Researcher: How does a nanobody grip a surface that mixes greasy helical side chains with an arginine and exposed backbone? The target is an antibiotic biosynthesis monooxygenase family protein from Streptosporangiales.

Target sequence: MIAVTRFTVPAEEAESFTGQARSVLTALETMPGHDGGRLARAMDDQDLWLMITEWEGAGFYRRALSNFEVRMAILPLMTYMINEPGAYEPV

Starting nanobody: QVQLQESGGGLVEAGGSLRLSCLGSGLIVSKYDMGWFRQAPGKEREFVASIFDPDDSTNYADSVKGRFTISRDNAKNTVYLQMSSLKPEDTAVYYCAGIELFSGAVWGQGTQVTVSS

Predicted structure:
Amino acid sequence: MIAVTRFTVPAEEAESFTGQARSVLTALETMPGHDGGRLARAMDDQDLWLMITEWEGAGFYRRALSNFEVRMAILPLMTYMINEPGAYEPV
Amino acid sequence: QVQLQESGGGLVEAGGSLRLSCLGSGLIVSKYDMGWFRQAPGKEREFVASIFDPDDSTNYADSVKGRFTISRDNAKNTVYLQMSSLKPEDTAVYYCAGIELFSGAVWGQGTQVTVSS
Repeated sequence: MIAVTRFTVPAEEAESFTGQARSVLTALETMPGHDGGRLARAMDDQDLWLMITEWEGAGFYRRALSNFEVRMAILPLMTYMINEPGAYEPV
Repeated sequence: QVQLQESGGGLVEAGGSLRLSCLGSGLIVSKYDMGWFRQAPGKEREFVASIFDPDDSTNYADSVKGRFTISRDNAKNTVYLQMSSLKPEDTAVYYCAGIELFSGAVWGQGTQVTVSS
């Protein structure tokens, strides 16, 4: 199971955003069923960022989103977040 | 279509108080983590306060701790931000949000708060 979250981040805020996004990845890393996580920036749109995480199943991902520390860690990033579906099944 | 509508903004002197309201018209506020964010001129929108479903636990940005209080009235489908000891630095457009975590947020249209020195 793959989770994708994208963000629009002004260049002058990229360093602060990166620190906050790594804190989110660190919190998710502690959750059961976590199977990988990465932060990336689009090569041809320097304001566009991607967080991708992998999970053993959708149930593990949903339970991780209910965790208090995870919910706290994502709050500062809400201002940058693009509204879109983020949960994907491998085909 | 408007799902959240803020009100209660205005001009207030430093040290004063205001209460902001966020009415859920297309969203049931008791079913979401709810939050307030603000955007000062020339700055990015920043987190201010949240109230989490279902236990109503609250969280605040360091810059507003002890001065601002988030609450909700589920019978009125409304979230409040009580602001006290206001400073010129609190001048911003304040936005209510229904938080969908890693899928984004439902944003209100904002209400202007201006704190004069």

Modeller: It must cover the nonpolar patches while satisfying the polar groups. All structures and binding effects here are computed, not measured. Numbering is sequential along each chain, and substitutions are always in the binder.

Researcher: Suppose the first step changes Asp33 to Tyr and Gly104 to Asp. Would binding be poorer?

Modeller: Yes, predicted to be much poorer, with no reliable pose. Asp33 in CDR1 forms a salt bridge with target Arg71, which tyrosine cannot replace. Asp104 would put a charge in CDR3 near target Met78 and Met81. Either could matter.

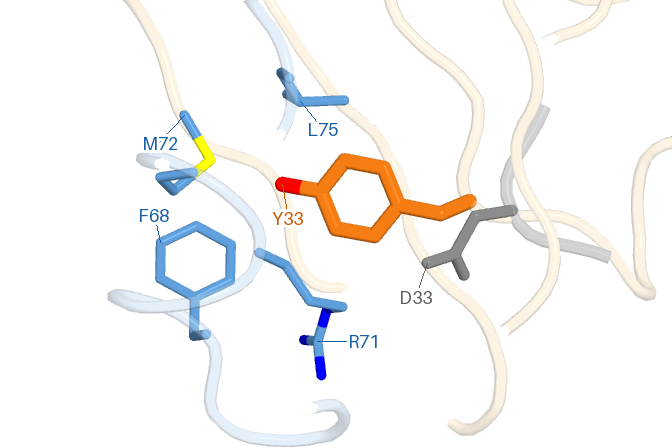
Asp33 to Tyr near target Arg71 and Leu75, with the old side chain gray, the new orange and the target blue. In every panel, a dashed line is a polar contact in that particular model; only those that persist from model to model count as bonds in the text.

Researcher: What affinity change is expected for Leu101 to Gly with Gly104 to Thr?

Modeller: A large predicted increase, making this the best design so far. Leu101 rests against target Leu65 and Arg71, whereas glycine only grazes Leu65. Position 104 makes little contact either way. CDR3 seems to resettle: binder Phe102 trades target Leu28 and Val70 for Thr5 and Phe7, and binder Ile99 reaches target Met81.

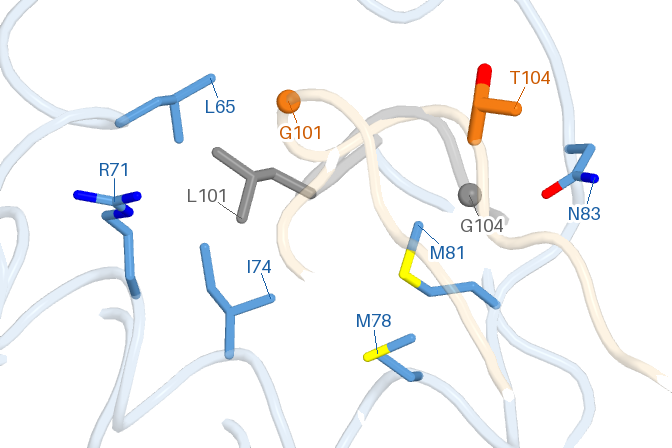
Leu101 to Gly and Gly104 to Thr near target Leu65, Arg71 and Met81.

Researcher: Building on that, do Glu100 to Leu and Ala105 to Ile make a weaker or stronger partner?

Modeller: Much weaker, the prediction suggests. Position 100 has no lasting target contact either way, and Ile105 adds packing against target Asn83. However, binder Phe102 loses its backbone hydrogen bond to target Thr5, and binder Ile99 loses target Met81, perhaps because the loop shifts.

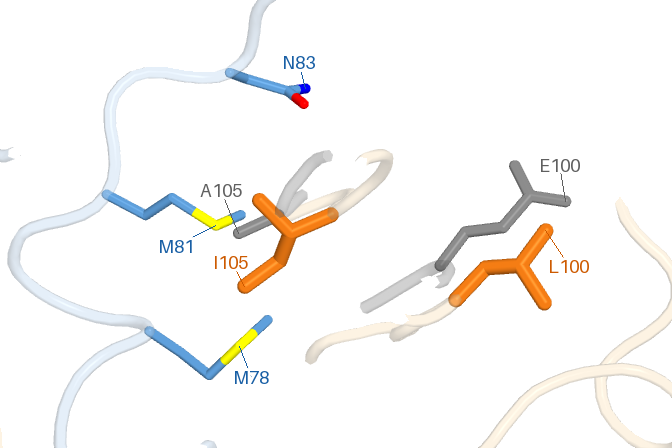
Glu100 to Leu and Ala105 to Ile, with target Met78, Met81 and Asn83.

Researcher: Rate Asn59 to Val, Ile99 to Leu and Ala105 to Ile together.

Modeller: Beneficial in the model, so all three carry forward. Val59 in CDR2 keeps target Phe68 and Met72 and adds Leu75, a nonpolar match. Leu99 keeps target Met78 and Met81, while Ile105 again leans on target Asn83. Credit cannot be divided, but Ile105 is evidently tolerable, casting suspicion on Leu100 in the previous step.

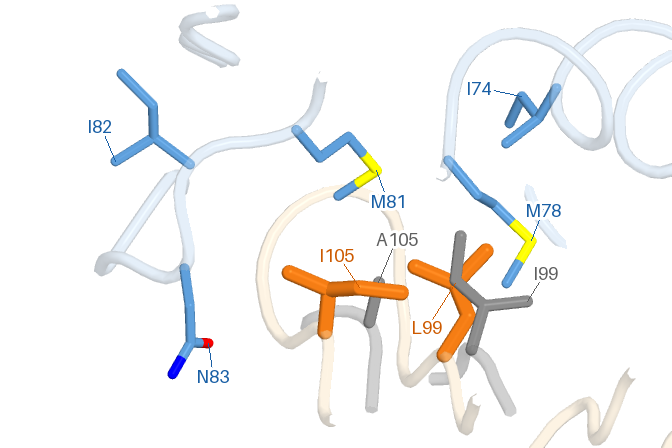
Ile99 to Leu and Ala105 to Ile beside target Met78, Met81 and Asn83.

Researcher: I can only afford improvements. Does Asp33 to Ser with Phe102 to Lys and Ile105 to Gln qualify?

Modeller: It doesn't; predicted binding falls sharply. Ser33 offers target Arg71 a hydrogen bond in place of a salt bridge. Lys102 hydrogen bonds to target Thr5 but abandons much of phenylalanine's greasy pocket, including Phe7, Val24 and Ile74. Gln105 loses target Met81 and Asn83. Polar groups probably suit these nonpolar surroundings badly.

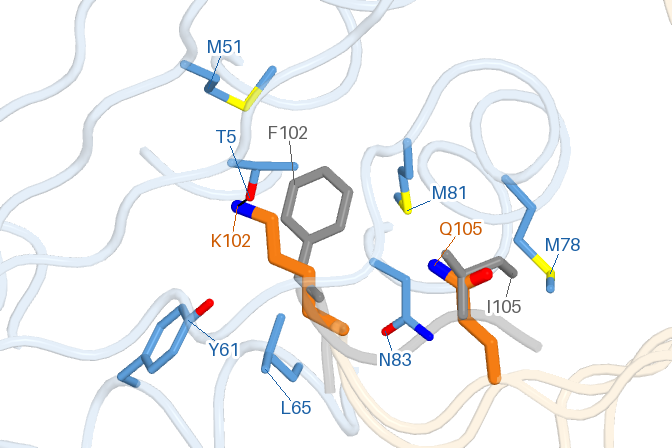
Phe102 to Lys and Ile105 to Gln near target Thr5, Leu65 and Met78.

Researcher: Gly101 to Lys, Phe102 to Tyr and Thr104 to Ser would impair recognition. True?

Modeller: True, severely in the prediction, and the pose is uncertain. Tyrosine would bring a hydroxyl into the largely nonpolar pocket, and lysine would add bulk and charge near target Leu65. Thr104 only brushes target Asn83.

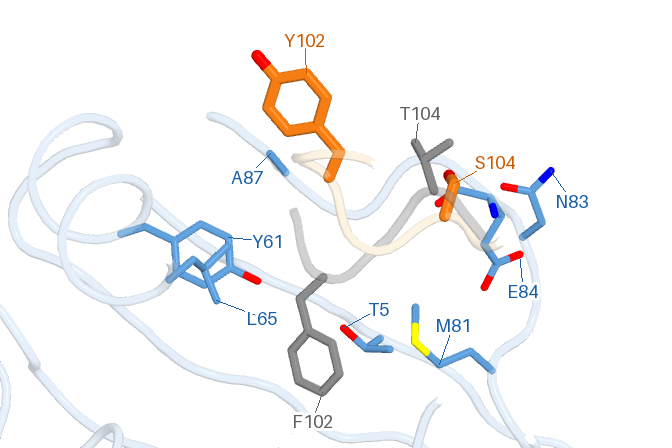
Phe102 to Tyr and Thr104 to Ser, overlaid on the earlier design's pose near target Thr5, Leu65 and Asn83.

Researcher: With Ser50 to Trp and Ser103 to Arg, would binding suffer?

Modeller: Yes, a large loss is predicted. Arg103 loses the backbone-to-backbone hydrogen bond that serine makes with target Glu84, and forms no salt bridge. Trp50 in CDR2 keeps target Leu75 and reaches Met78, but binder Phe52 and Val59 lose that leucine, which suggests crowding.

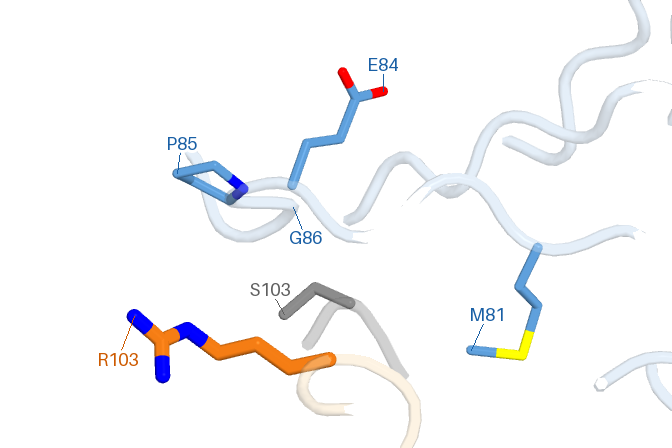
Ser103 to Arg beside target Glu84, Pro85 and Gly86.

Researcher: What is the expected change for Ser50 to Tyr with Phe102 to Leu?

Modeller: A large computed decrease. Tyr50 also reaches target Met78, and binder Val59 again loses target Phe68 and Leu75. Leu102 keeps the backbone bond to target Thr5 but no longer reaches Phe7, Val24, Met51 or Met81, so it probably underfills the pocket.

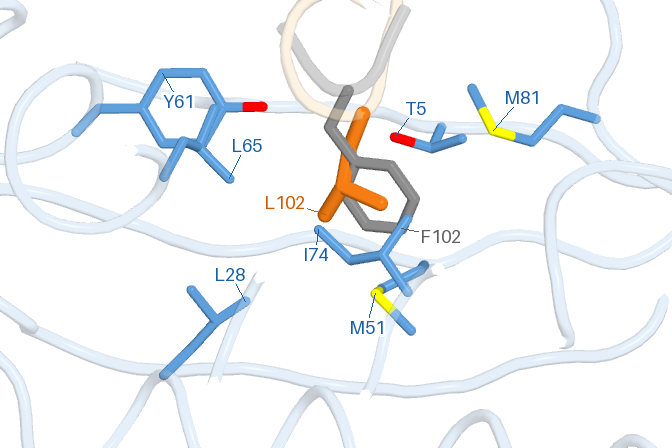
Phe102 to Leu among target Thr5, Leu65 and Ile74.

Researcher: Weaker or stronger with Asp53 to Leu, Ala97 to Met and Phe102 to Val?

Modeller: Far weaker, as modelled, with no trustworthy pose. Valine is smaller still for the pocket. Leu53 would put a greasy group where the CDR2 backbone bonds to target Arg71, and Met97 adds bulk where alanine skims target Met78.

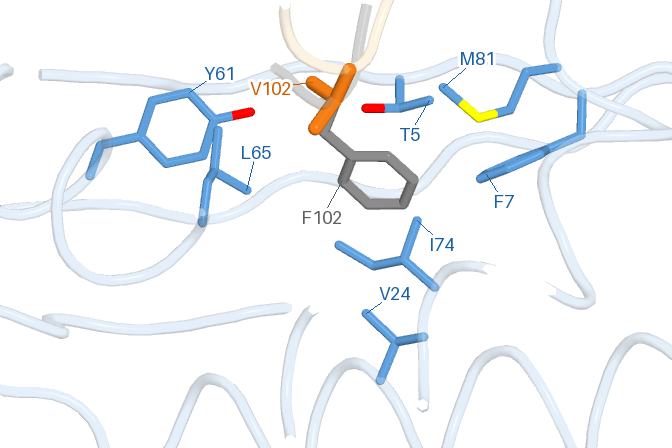
Phe102 to Val among target Phe7, Val24 and Ile74.

Researcher: How would you rate Ala97 to Gly with Phe102 to Met?

Modeller: Very harmful, by prediction. Position 97 stays marginal to target Met78. Met102 touches target Thr5, Leu65 and Ile74, but loses the backbone bond and the rest of the pocket. A flexible chain seems a poor stand-in for the flat ring.

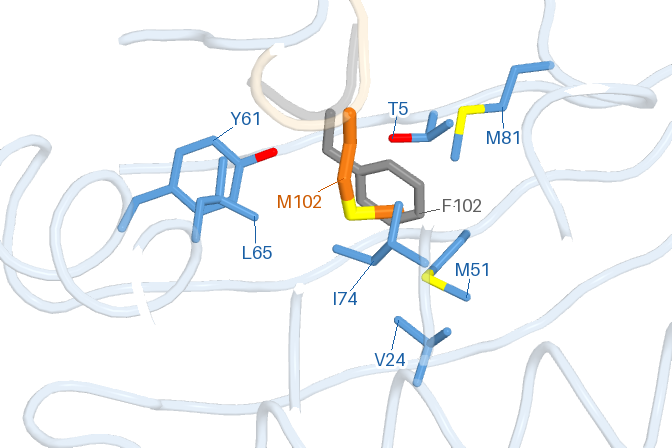
Phe102 to Met among target Thr5, Leu65 and Ile74.

Researcher: Is the step with Phe52 to Asn, Leu99 to Val and Thr104 to Ser worth paying for?

Modeller: No; predicted binding drops steeply and the pose is unresolved. Phe52 in CDR2 lies against target Phe68, Arg71 and Leu75, which a small amide would cover poorly. Val99 also offers less reach toward target Met78 and Met81, while position 104 is peripheral.

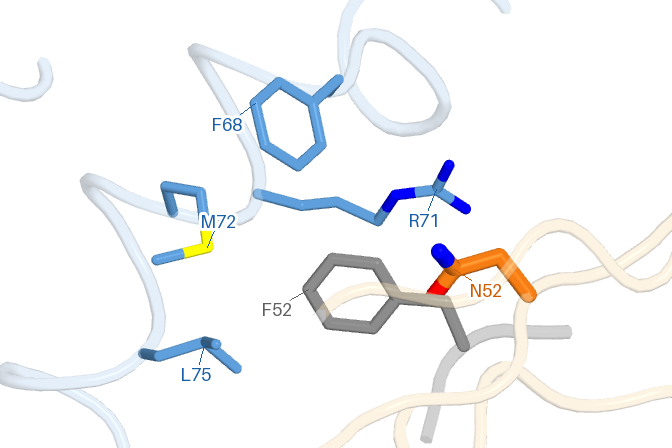
Phe52 to Asn facing target Phe68, Arg71 and Leu75.

Researcher: Phe52 to Ile with Gly101 to Met would impair recognition. True?

Modeller: True, the modelled loss is large, with no dependable pose. Isoleucine stays nonpolar but lacks the ring's broad face, and methionine restores bulk near target Leu65. Their effects cannot be separated.

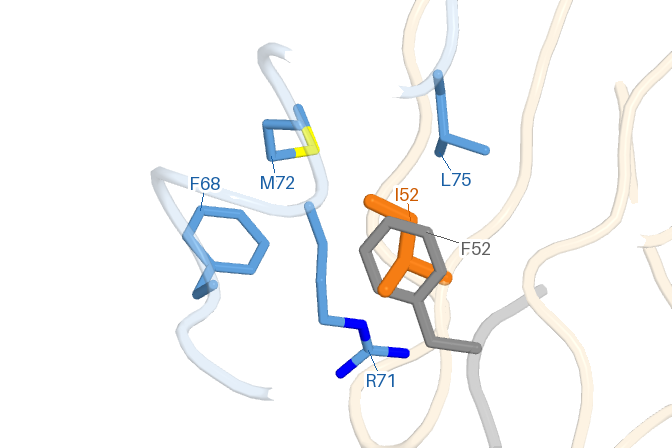
Phe52 to Ile facing target Phe68, Met72 and Leu75.

Researcher: Suppose we have Gly101 to Tyr and Ile105 to Val. A poorer binder?

Modeller: Yes, predicted to be poorer, though not drastically. Tyr101 gains contact with target Arg62 and Leu65. Val105 keeps its backbone bond to target Asn83 but loses the packing there. That loss, or giving up glycine's flexibility, may outweigh the gain.

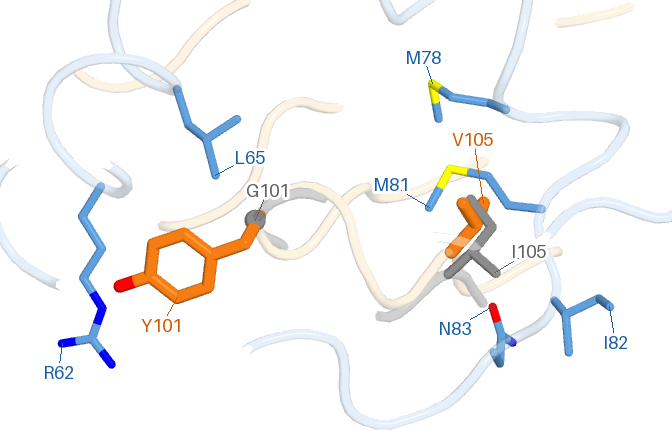
Gly101 to Tyr and Ile105 to Val near target Arg62, Leu65 and Asn83.

Researcher: What affinity change is expected from Asp53 to Ser with Pro54 to Gly?

Modeller: A predicted increase, so this becomes the best design so far. Ser53 keeps the backbone bond to target Arg71 and adds a side-chain hydrogen bond. Position 54 makes no persistent contact before or after, but glycine may let CDR2 relax.

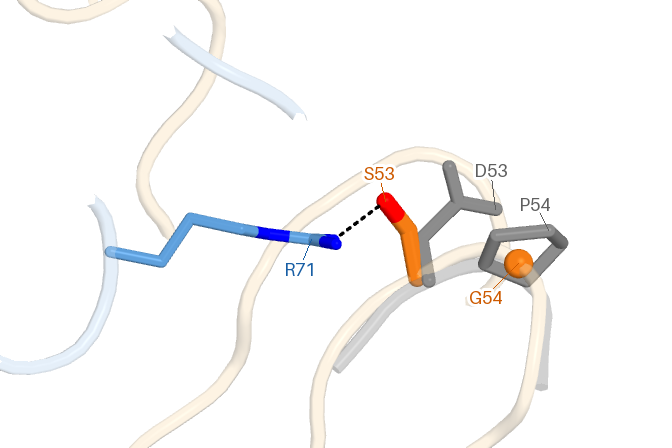
Asp53 to Ser and Pro54 to Gly near target Arg71.

Researcher: From there, is Phe52 to Gln with Ser53 to Glu weaker or stronger?

Modeller: Much weaker, it appears from the model, and the pose is doubtful. Glutamate could in principle pair with target Arg71, but it replaces serine's compact hydrogen bonding, while glutamine removes the ring covering target Phe68, Met72 and Leu75.

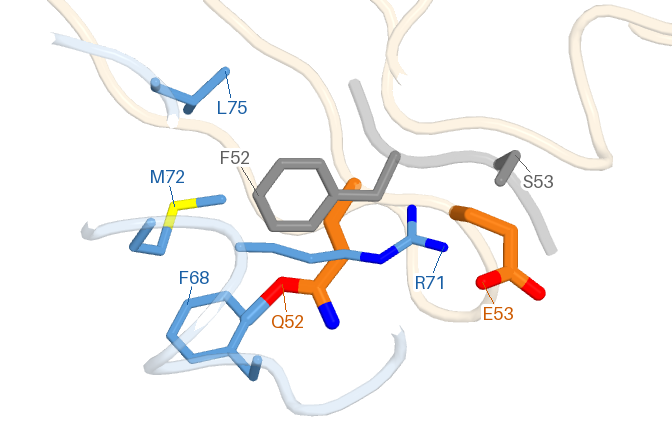
Phe52 to Gln and Ser53 to Glu near target Phe68, Arg71 and Leu75.

Researcher: Rate Asp33 to Glu with Ser53 to Tyr.

Modeller: Strongly harmful, as computed. Glu33 preserves the salt bridge, but Tyr53 loses both hydrogen bonds to target Arg71. Binder Phe52 also loses target Met72 and Leu75, suggesting that the larger side chains displace CDR2.

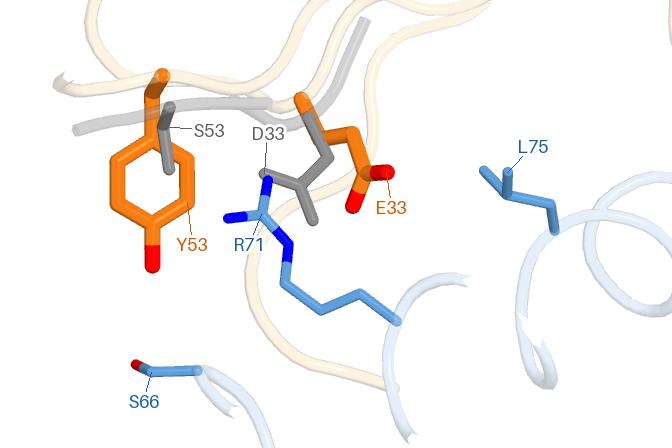
Asp33 to Glu and Ser53 to Tyr near target Ser66, Arg71 and Leu75.

Researcher: Does Asp33 to Gly with Ser53 to Asp and Gly101 to Asn qualify as an improvement?

Modeller: It doesn't; predicted binding plunges, without a convincing pose. Gly33 cannot form the salt bridge to target Arg71, and restoring Asp53 apparently fails to compensate. Asn101 may also constrain CDR3 near target Leu65.

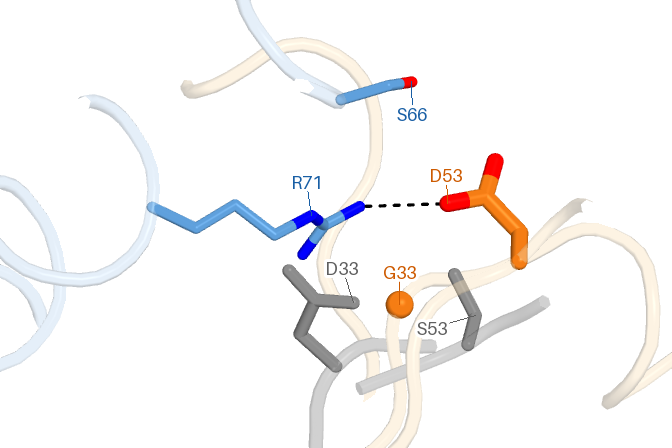
Asp33 to Gly and Ser53 to Asp near target Ser66 and Arg71.

Researcher: Which design is best overall?

Modeller: The one combining Asp53 to Ser, Pro54 to Gly, Asn59 to Val, Ile99 to Leu, Leu101 to Gly, Gly104 to Thr and Ala105 to Ile. It is predicted to bind far better than the start, with a confidently modelled interface.

Its sequence: QVQLQESGGGLVEAGGSLRLSCLGSGLIVSKYDMGWFRQAPGKEREFVASIFSGDDSTVYADSVKGRFTISRDNAKNTVYLQMSSLKPEDTAVYYCAGLEGFSTIVWGQGTQVTVSS

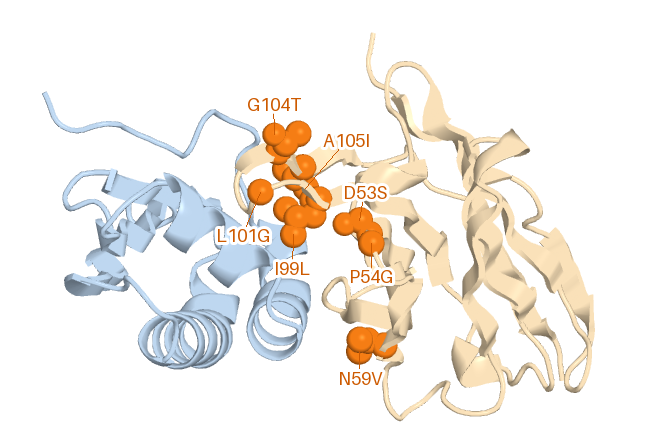
The whole final complex, with the target pale blue, the binder pale orange and side chains that differ from the start as orange spheres.

Researcher: So what does this target want?

Modeller: The predictions favor two aromatic anchors on the binder: Phe102 in the pocket around target Phe7, Val24 and Ile74, and Phe52 across target Phe68, Met72 and Leu75. Target Arg71 is best served by an acidic Asp33 and a small, hydrogen-bonding Ser53. Aliphatic binder residues suit the greasy patches, with Val59 at target Leu75, and Leu99 and Ile105 at target Met78 and Met81. CDR3 should keep its backbone bonds to target Thr5, Asn83 and Glu84.

The predictions discourage replacing either anchor or Asp33, putting bulk at binder positions 50 or 53, and giving up Gly101. Every step combines substitutions, so these preferences remain inferences.